The target is the UPF0102 protein HC816_08590 from Cyanophyceae, and the binder is a 73-residue minibinder.

Target sequence: MSHSFSRAELGQLGEQLVADWLIQQGWQILHRRWRCRWGELDLIAYQGANTSPESQQLSFVEVKTRSRGSWDQNGLLSITAAKQDKLWQSARLFLAQSPDLAEYPCRFDVALVSCRSSINHSAQKPQLSLQDYIVGAFS
Starting binder: MYERLKRFFSERLKERGIEIEEGSPEERMYLETLEIMAEAAPNFEKTDELFDKYFKIFLKLRRMFLKRLRRRQ

Computed backbone of the complex, before any changes:
């Protein structure tokens, strides 16, 4: 009987994959799963320490992990207005608490991660890949 | 803390000619932001410099809020 991963475990693995990818792109991960009373921000990332001032950027990244490996071309439509409002309220709290970071431009990005089962049925980790990274997905 | 921060903000808004209409979505945003900042403030002893820094952040957040509000019209 093979091991199966819970939705929570797959979510964590997806977030880890995106965080690693962002680091490879030159971002610093400031926070993972930053919680407040209005919700949770999956990743908070910063870029600009080693670049020009106009490249300084704060990004709130929502990570969406889906099983089966196929992806809806309208992945942005799965983020409801209510969810966007909660993410915005959480970002406002973070910025209000972080005066030095609040001076940087900020945006909301969405990372789409697919999860596929191994063809050779085994106890190994599921196969995850970054399918798309949507810059400024909403505002 | 909340009342001190609110009084400071009210004075700075008046100086800039910014009026926030009672009962408006902007007022709700303003009062929520004050609550967040008052809760988050790390020190019980405050200076005008700290309050002014929070006010500048509020102005940025207000600008972003108003931009989002207009998109929903």
């Amino acid at each position: 009987m093979s091991h199966s991963f819970s939705r929570a475990e797959l979510g964590q693995l997806g977030e880890q994959l995106v965080a690693d990818w962002l680091i490879q792109q030159g971002w610093q991960i400031l926070h993972r799963r930053w919680r407040c009373r209005w919700g949770e921000l999956d990743l908070i990332a910063y870029q600009g320490a080693n670049t020009s001032p106009e490249s300084q950027q704060l990004s709130f990244v929502e990570v969406k992990t889906r099983s089966r490996g196929s992806w809806d071309q309208n992945g942005l439509l799965s983020i409801t207005a209510a969810k966007q409002d909660k993410l915005w309220q959480s970002a406002r709290l973070f910025l209000a608490q972080s005066p030095d970071l609040a001076e940087y431009p900020c945006r909301f990005d969405v990372a789409l991660v697919s999860c596929r089962s191994s063809i050779n049925h085994s106890a190994q980790k599921p196969q995850l890949s970054l399918q798309d990274y949507i810059v400024g997905a909403f505002s | 803390m909340y009342e001190r921060l609110k009084r400071f903000f009210s004075e700075r808004l008046k100086e800039r000619g910014i009026e926030i209409e009672e009962g408006s979505p902007e007022e709700r945003m303003y009062l929520e932001t004050l609550e967040i900042m008052a809760e988050a403030a790390p020190n019980f002893e405050k200076t005008d410099e700290l309050f002014d820094k929070y006010f500048k952040i509020f102005l940025k957040l207000r600008r972003m809020f108003l931009k989002r509000l207009r998109r929903r019209q």

Every structure and outcome below is a computer prediction, and none has been checked by experiment.

## A40E + M64A

The starting binder is the running best. Its Ala40, on helix 2, packs against the target's Gln97. Its Met64, on helix 3, covers the target's Trp88 and Cys106. Under A40E + M64A, binding to the target is predicted to be far worse. The model finds no settled placement for the mutant, so there are no new contacts to read. One likely reason is that alanine is too small to replace Met64 beside Trp88, though the two mutations are not separated. The running best stays as it was.

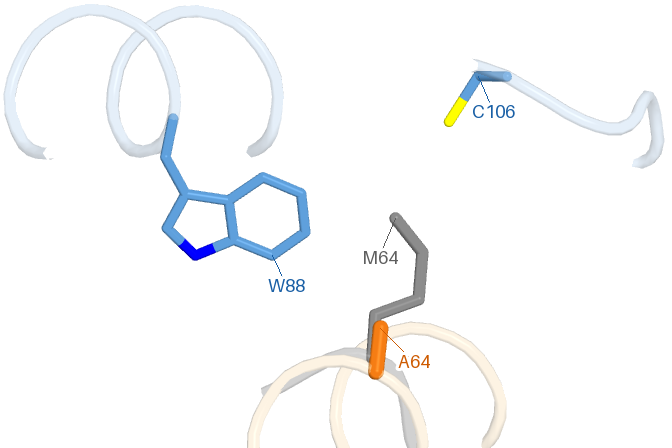
M64A laid onto the running best's pose, with the old side chain in gray, the new one in orange, and the target's Trp88 and Cys106 in blue. Throughout, dashed lines are the polar contacts of just the one model drawn; a bond that most other predictions lack is treated as absent in the text.

## E39R + K53D + M64Q

On helix 2, the binder's Glu39 forms a salt bridge with the target's Arg37. On helix 3, Lys53 pairs with the target's Asp100 and packs against Pro99, while Met64 covers Trp88 and Cys106. Of the two, the running best and the E39R + K53D + M64Q variant, the predicted better binder is the running best, by a wide margin. The mutant has no reliable docked position. Two of the mutations set like charges against each other, Arg39 facing Arg37 and Asp53 facing Asp100, which probably hurts. The starting binder is kept.

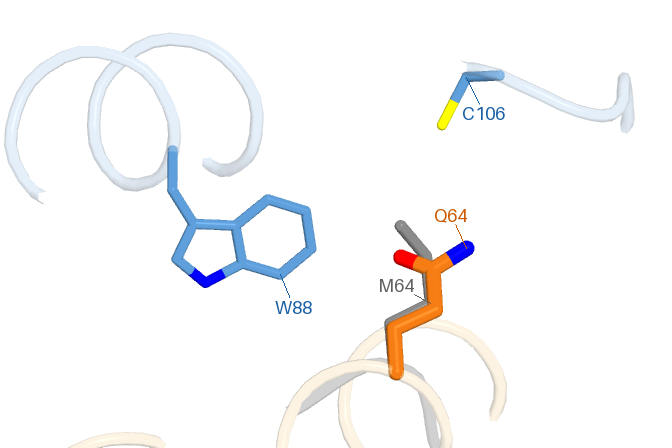
M64Q laid onto the running best's pose, with the target's Trp88 and Cys106.

## K53N + Y54M + R68K

All three positions are on helix 3. Lys53 pairs with the target's Asp100 and rests on Pro99, and Tyr54 only grazes Ala96. Arg68 forms a salt bridge with Asp85, and its side chain hydrogen-bonds to the backbone of Ser139. Once K53N + Y54M + R68K is made, the predicted interaction with the target is severely undermined. No dependable pose remains. Asparagine is uncharged and cannot keep the salt bridge to Asp100, which may be part of the cause. R68K keeps its positive charge, so charge loss there is not the explanation. Nothing is carried forward.

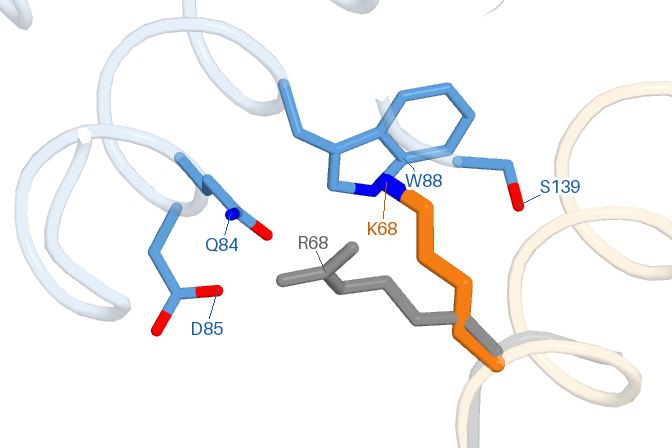
R68K laid onto the running best's pose, with the target's Gln84, Asp85, Trp88 and Ser139.

## E32N + K53Y

Glu32, on helix 2 of the binder, forms a salt bridge with the target's Arg92. Lys53, on helix 3, does the same with Asp100 and also touches Pro99. If we introduce E32N + K53Y, what we should see, according to the model, is much looser binding. The mutant's position on the target is unresolved. Both mutations replace a charged side chain with a neutral one, so two salt bridges are probably lost together. The running best does not change.

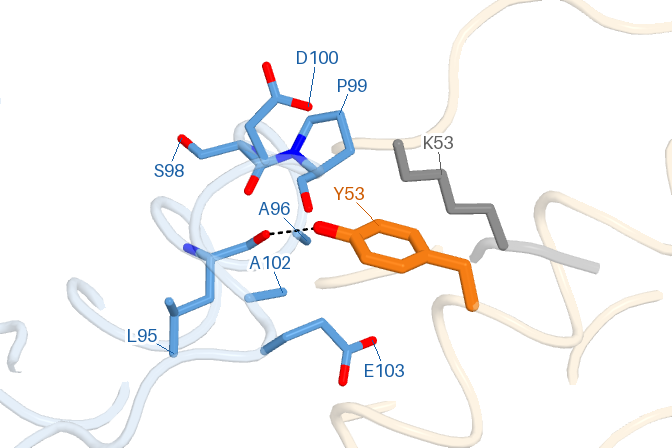
K53Y beside the target's Leu95, Ala96, Ser98, Pro99, Asp100, Ala102 and Glu103.

## M29L + E35W + E39P

These positions lie on helix 2. Met29 packs against the target's Arg92, while Glu35 and Glu39 both form salt bridges with Arg37. If you make M29L + E35W + E39P in this binder, predicted binding to the target goes down sharply. The model cannot place this mutant with confidence. Arg37 loses both of its acidic partners, a plausible cause, but the effect of each mutation is unknown. The starting binder remains in place.

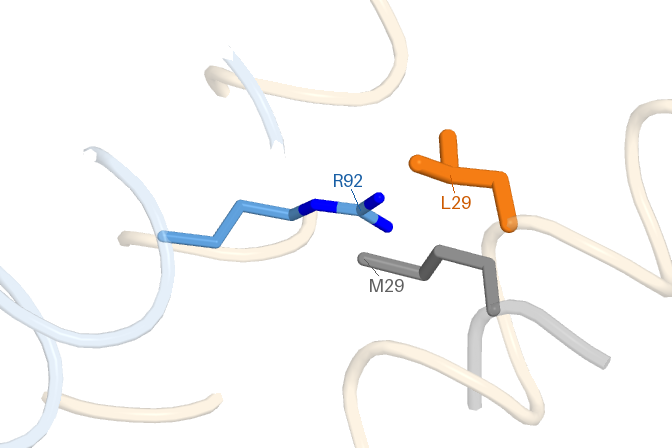
M29L beside the target's Arg92.

## Y54W + L61R + F65Y

On helix 3, the binder's Leu61 packs against the target's Arg92 and Leu95. Tyr54 and Phe65 make only light contact, with Ala96 and Trp88 respectively. Y54W + L61R + F65Y leaves the binder a far weaker binder, by prediction. Its docked arrangement is too uncertain to interpret. L61R brings a positive charge close to the target's Arg92, so repulsion is a reasonable suspect. The running best still stands.

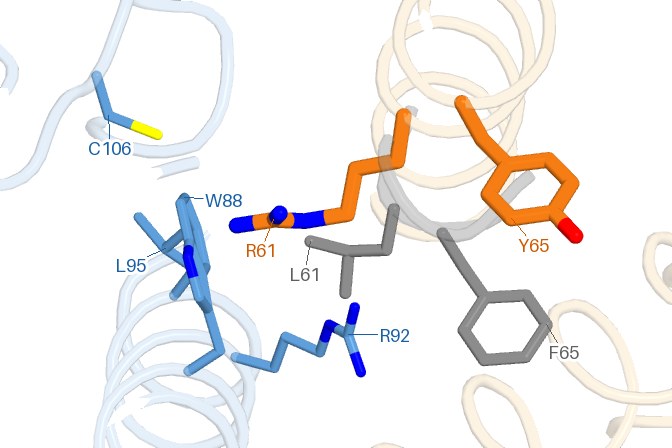
L61R and F65Y beside the target's Trp88, Arg92, Leu95 and Cys106.

## A40V + F44Y + R68H

Ala40, on helix 2, packs against the target's Gln97. Phe44, in a loop, has no steady contact with the target. Arg68, on helix 3, pairs with Asp85 and hydrogen-bonds to the backbone of Ser139. Under A40V + F44Y + R68H, binding to the target is predicted to be far better. Val40 now reaches Leu93 and Ala96 as well as Gln97. Tyr44 packs against Pro99 and hydrogen-bonds to Asp100, and His68 hydrogen-bonds to Gln84 and Asp85. Some contacts elsewhere are lost, including Arg71's hydrogen bond to Ser139. The larger valine and the added tyrosine hydroxyl plausibly help, but no single mutation can be credited. All three are carried forward.

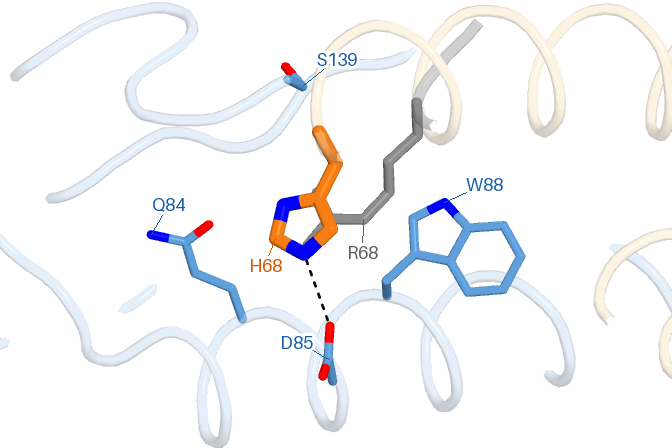
R68H beside the target's Gln84, Asp85, Trp88 and Ser139.

## V40A + K56R + K60R

In the new running best, Val40 packs against the target's Leu93, Ala96 and Gln97. On helix 3, Lys56 pairs with Glu103, while Lys60 hydrogen-bonds to the backbone of Leu101, Ala102 and Tyr104 and touches Cys106. Of the two, the running best and the V40A + K56R + K60R variant, the predicted better binder is the running best, and clearly so. Ala40 reaches only Gln97, probably because it is smaller. Arg56 keeps the salt bridge, and Arg60 keeps the bonds to Ala102 and Tyr104. These modest changes do not fully explain so large a drop. The mutant is set aside.

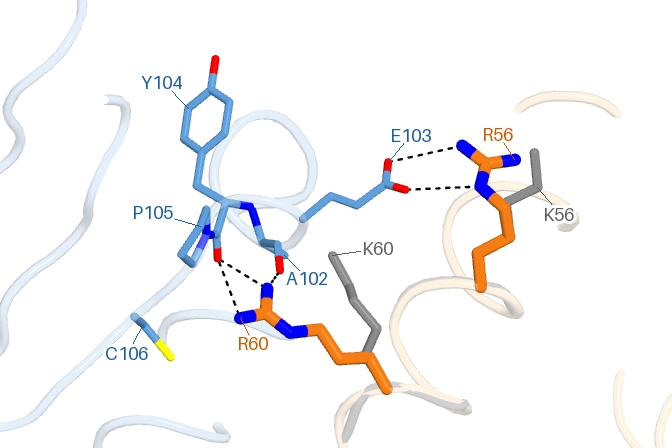
K60R and K56R, with the old binder laid onto the new pose, beside the target's Ala102, Glu103, Tyr104, Pro105 and Cys106.

## L61D + H68N + R71I

On helix 3, Leu61 packs against the target's Trp88 and Arg92, and His68 hydrogen-bonds to Gln84 and Asp85. Arg71 lightly touches the stretch from Gly136 to Ser139. Once L61D + H68N + R71I is made, the predicted interaction with the target is badly undermined. No trustworthy pose is available. A charged aspartate is a poor replacement for leucine against Trp88, which may contribute. The running best holds.

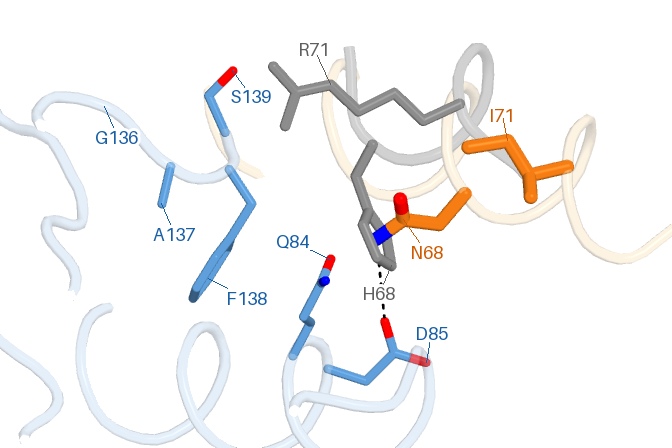
H68N and R71I beside the target's Gln84, Asp85, Gly136, Ala137, Phe138 and Ser139.

## M29L + P42E + K67R

Met29 packs against the target's Trp88, and its backbone hydrogen-bonds to Arg92. Pro42, in a loop, rests on Pro99, while Lys67, on helix 3, just brushes Ser139. If we introduce M29L + P42E + K67R, what we should see, according to the model, is much looser binding. The mutant's contacts cannot be assigned. P42E puts a charge where a nonpolar residue met Pro99, a possible cause among three mutations. None is carried forward.

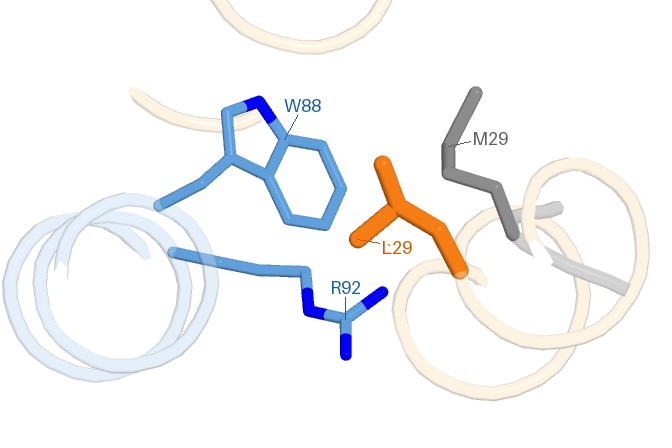
M29L laid onto the running best's pose, with the target's Trp88 and Arg92.

## E32R + E39F + F65M

On helix 2, Glu32 and Glu39 form salt bridges with the target's Arg92 and Arg37. On helix 3, Phe65 packs against Trp88. If you make E32R + E39F + F65M in this binder, predicted binding to the target goes down steeply. The model settles on no clear placement. Arg32 would meet Arg92 with a like charge, which is likely to be unfavorable. The running best is retained.

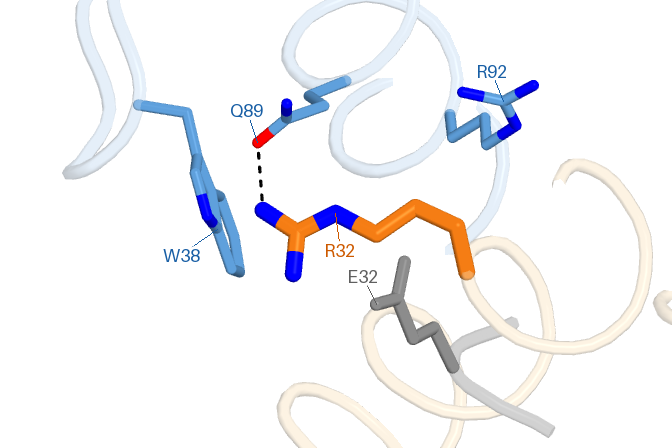
E32R beside the target's Trp38, Gln89 and Arg92.

## R12K + M29F + D48G

Arg12, on helix 1, and Asp48, on helix 3, have no steady contact with the target. Met29, on helix 2, packs against Trp88, and its backbone hydrogen-bonds to Arg92. R12K + M29F + D48G leaves the binder a stronger binder, by prediction. Phe29 keeps the backbone bond and now packs against both Trp88 and Arg92, as a broad aromatic ring plausibly can. Lys12 and Gly48 still touch nothing steadily, though their influence cannot be excluded. All three mutations join the running best.

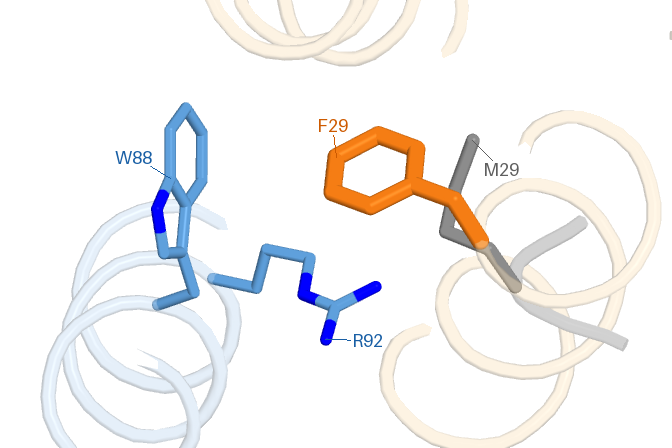
M29F beside the target's Trp88 and Arg92.

## M37V + K53N + K56F

Met37, on helix 2, makes slight contact with the target's Ala96. On helix 3, Lys53 pairs with Asp100 and packs against Pro99 and Ala102, while Lys56 pairs with Glu103. Under M37V + K53N + K56F, binding to the target is predicted to be far worse. The mutant's pose is not reliable. Asp100 and Glu103 both lose a positive partner, a likely contributor. The running best is unaltered.

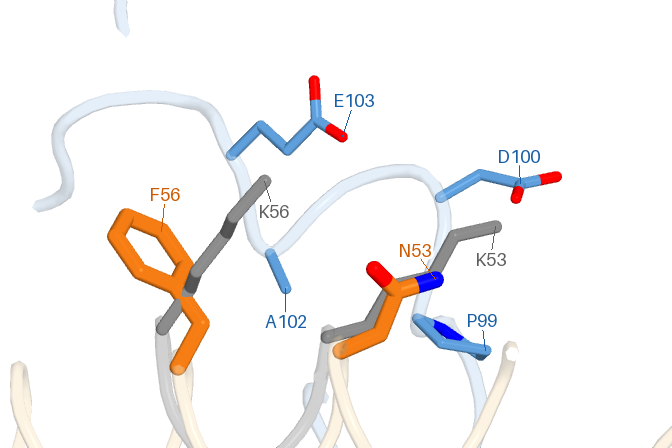
K53N and K56F beside the target's Pro99, Asp100, Ala102 and Glu103.

## E39A + K53Y + Y54I

Glu39 forms a salt bridge with the target's Arg37, and Lys53 forms one with Asp100. Tyr54, on helix 3, packs against Ala96, and its side chain hydrogen-bonds to that residue's backbone. Of the two, the running best and the E39A + K53Y + Y54I variant, the predicted better binder is the running best, by far. No firm placement is found. None of the new side chains can replace the polar contact it removes, which probably matters. The mutant is dropped.

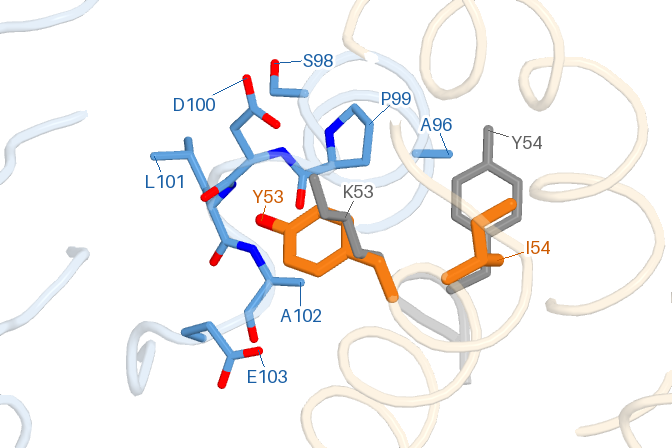
K53Y and Y54I laid onto the running best's pose, with the target's Ala96, Ser98, Pro99, Asp100, Leu101, Ala102 and Glu103.

## K60N + L61V

On helix 3, Lys60 hydrogen-bonds to the backbone of the target's Ala102 and Tyr104 and packs against Tyr104, Pro105 and Cys106. Leu61 packs against Trp88, Arg92 and Leu95. Once K60N + L61V is made, the predicted interaction with the target is strengthened. Asn60 keeps both hydrogen bonds but loses the packing, and Val61 touches only Arg92. Elsewhere, Glu32 gains a hydrogen bond to Gln89 and packing against Arg92. The contacts at the mutated positions do not explain the gain. Both mutations are carried forward.

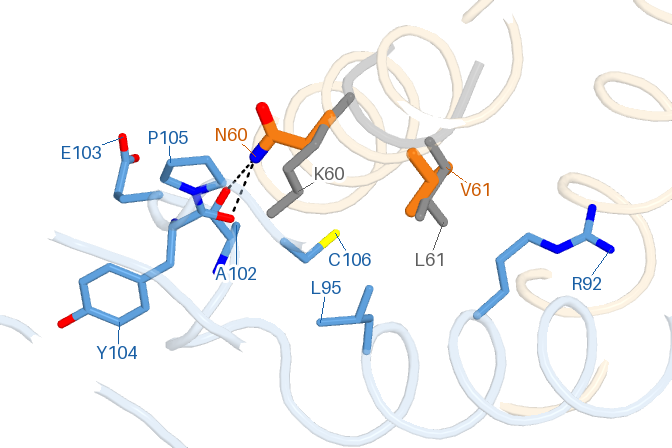
K60N and L61V beside the target's Arg92, Leu95, Ala102, Glu103, Tyr104, Pro105 and Cys106.

## I36W + K56W

Ile36, on helix 2, packs against the target's Trp38, Arg92 and Leu93. Lys56, on helix 3, pairs with Glu103 and lies against it. If we introduce I36W + K56W, what we should see, according to the model, is much looser binding. The mutant has no well-defined pose. Tryptophan is much bulkier than isoleucine and may not fit at position 36, but K56W also removes a charge. The running best is unchanged.

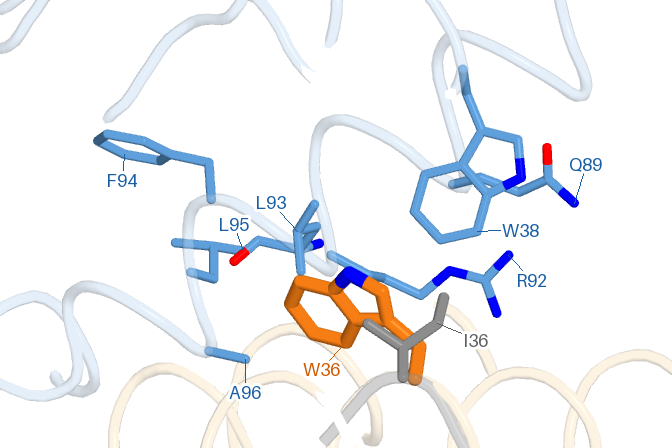
I36W laid onto the running best's pose, with the target's Trp38, Gln89, Arg92, Leu93, Phe94, Leu95 and Ala96.

## F29L + V61A

Phe29 packs against the target's Trp88 and Arg92, and its backbone hydrogen-bonds to Arg92. Val61 packs against Arg92. If you make F29L + V61A in this binder, predicted binding to the target goes down by a large amount. Leu29 only skims Arg92, and Ala61 barely reaches Trp88 and Arg92. Asn60 also loses its hydrogen bond to the backbone of Ala102. Both new side chains are smaller, which probably leaves the target less well covered. Neither is kept.

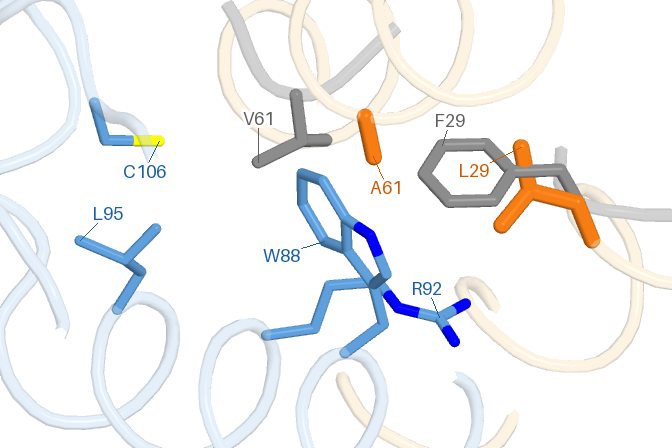
V61A and F29L beside the target's Trp88, Arg92, Leu95 and Cys106.

## The best design

The overall best is the K60N + L61V mutant, which also carries A40V, F44Y, R68H, R12K, M29F and D48G. It is predicted to bind far better than the starting binder.

Final binder: MYERLKRFFSEKLKERGIEIEEGSPEERFYLETLEIMAEVAPNYEKTGELFDKYFKIFLNVRRMFLKHLRRRQ

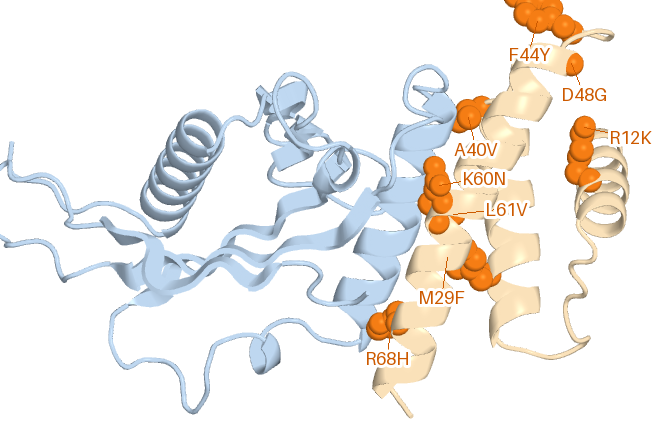
The whole final complex, with the target in pale blue, the binder in pale orange, and side chains that differ from the start as orange spheres.

## What this target wants from a binder

The predictions favor a nonpolar patch over the target's Trp88 and Arg92. Position 29 does best with phenylalanine; every mutant with leucine there fares far worse, always alongside other mutations. Position 61 favors a nonpolar side chain of medium size: valine sits in the best design, while arginine, aspartate and alanine appear only in much weaker mutants. Met64, Phe65 and Ile36 are best left alone, since every mutant that changes them loses heavily.

Around this patch, charges should be opposite to the target's. Glu32 faces Arg92, Glu39 faces Arg37, Lys53 faces Asp100 and Lys56 faces Glu103. Every mutant that alters one of these is predicted to be far worse, though never from that mutation alone. K56R keeps its salt bridge in a failing mutant, so charge may not be enough.

At position 40, valine is favored over alanine, and at position 60 asparagine can hold the backbone of Ala102 and Tyr104. Tyr54 holds the backbone of Ala96, and no replacement for it is found in a successful mutant. His68 belongs to the best design, where it meets Trp88 and Phe138, but its own share of the gain is unknown.

What to avoid, then, is like charges facing each other, polar or charged groups in the nonpolar patch, and side chains too small to cover it. Because most mutations were made together, these are leanings rather than rules.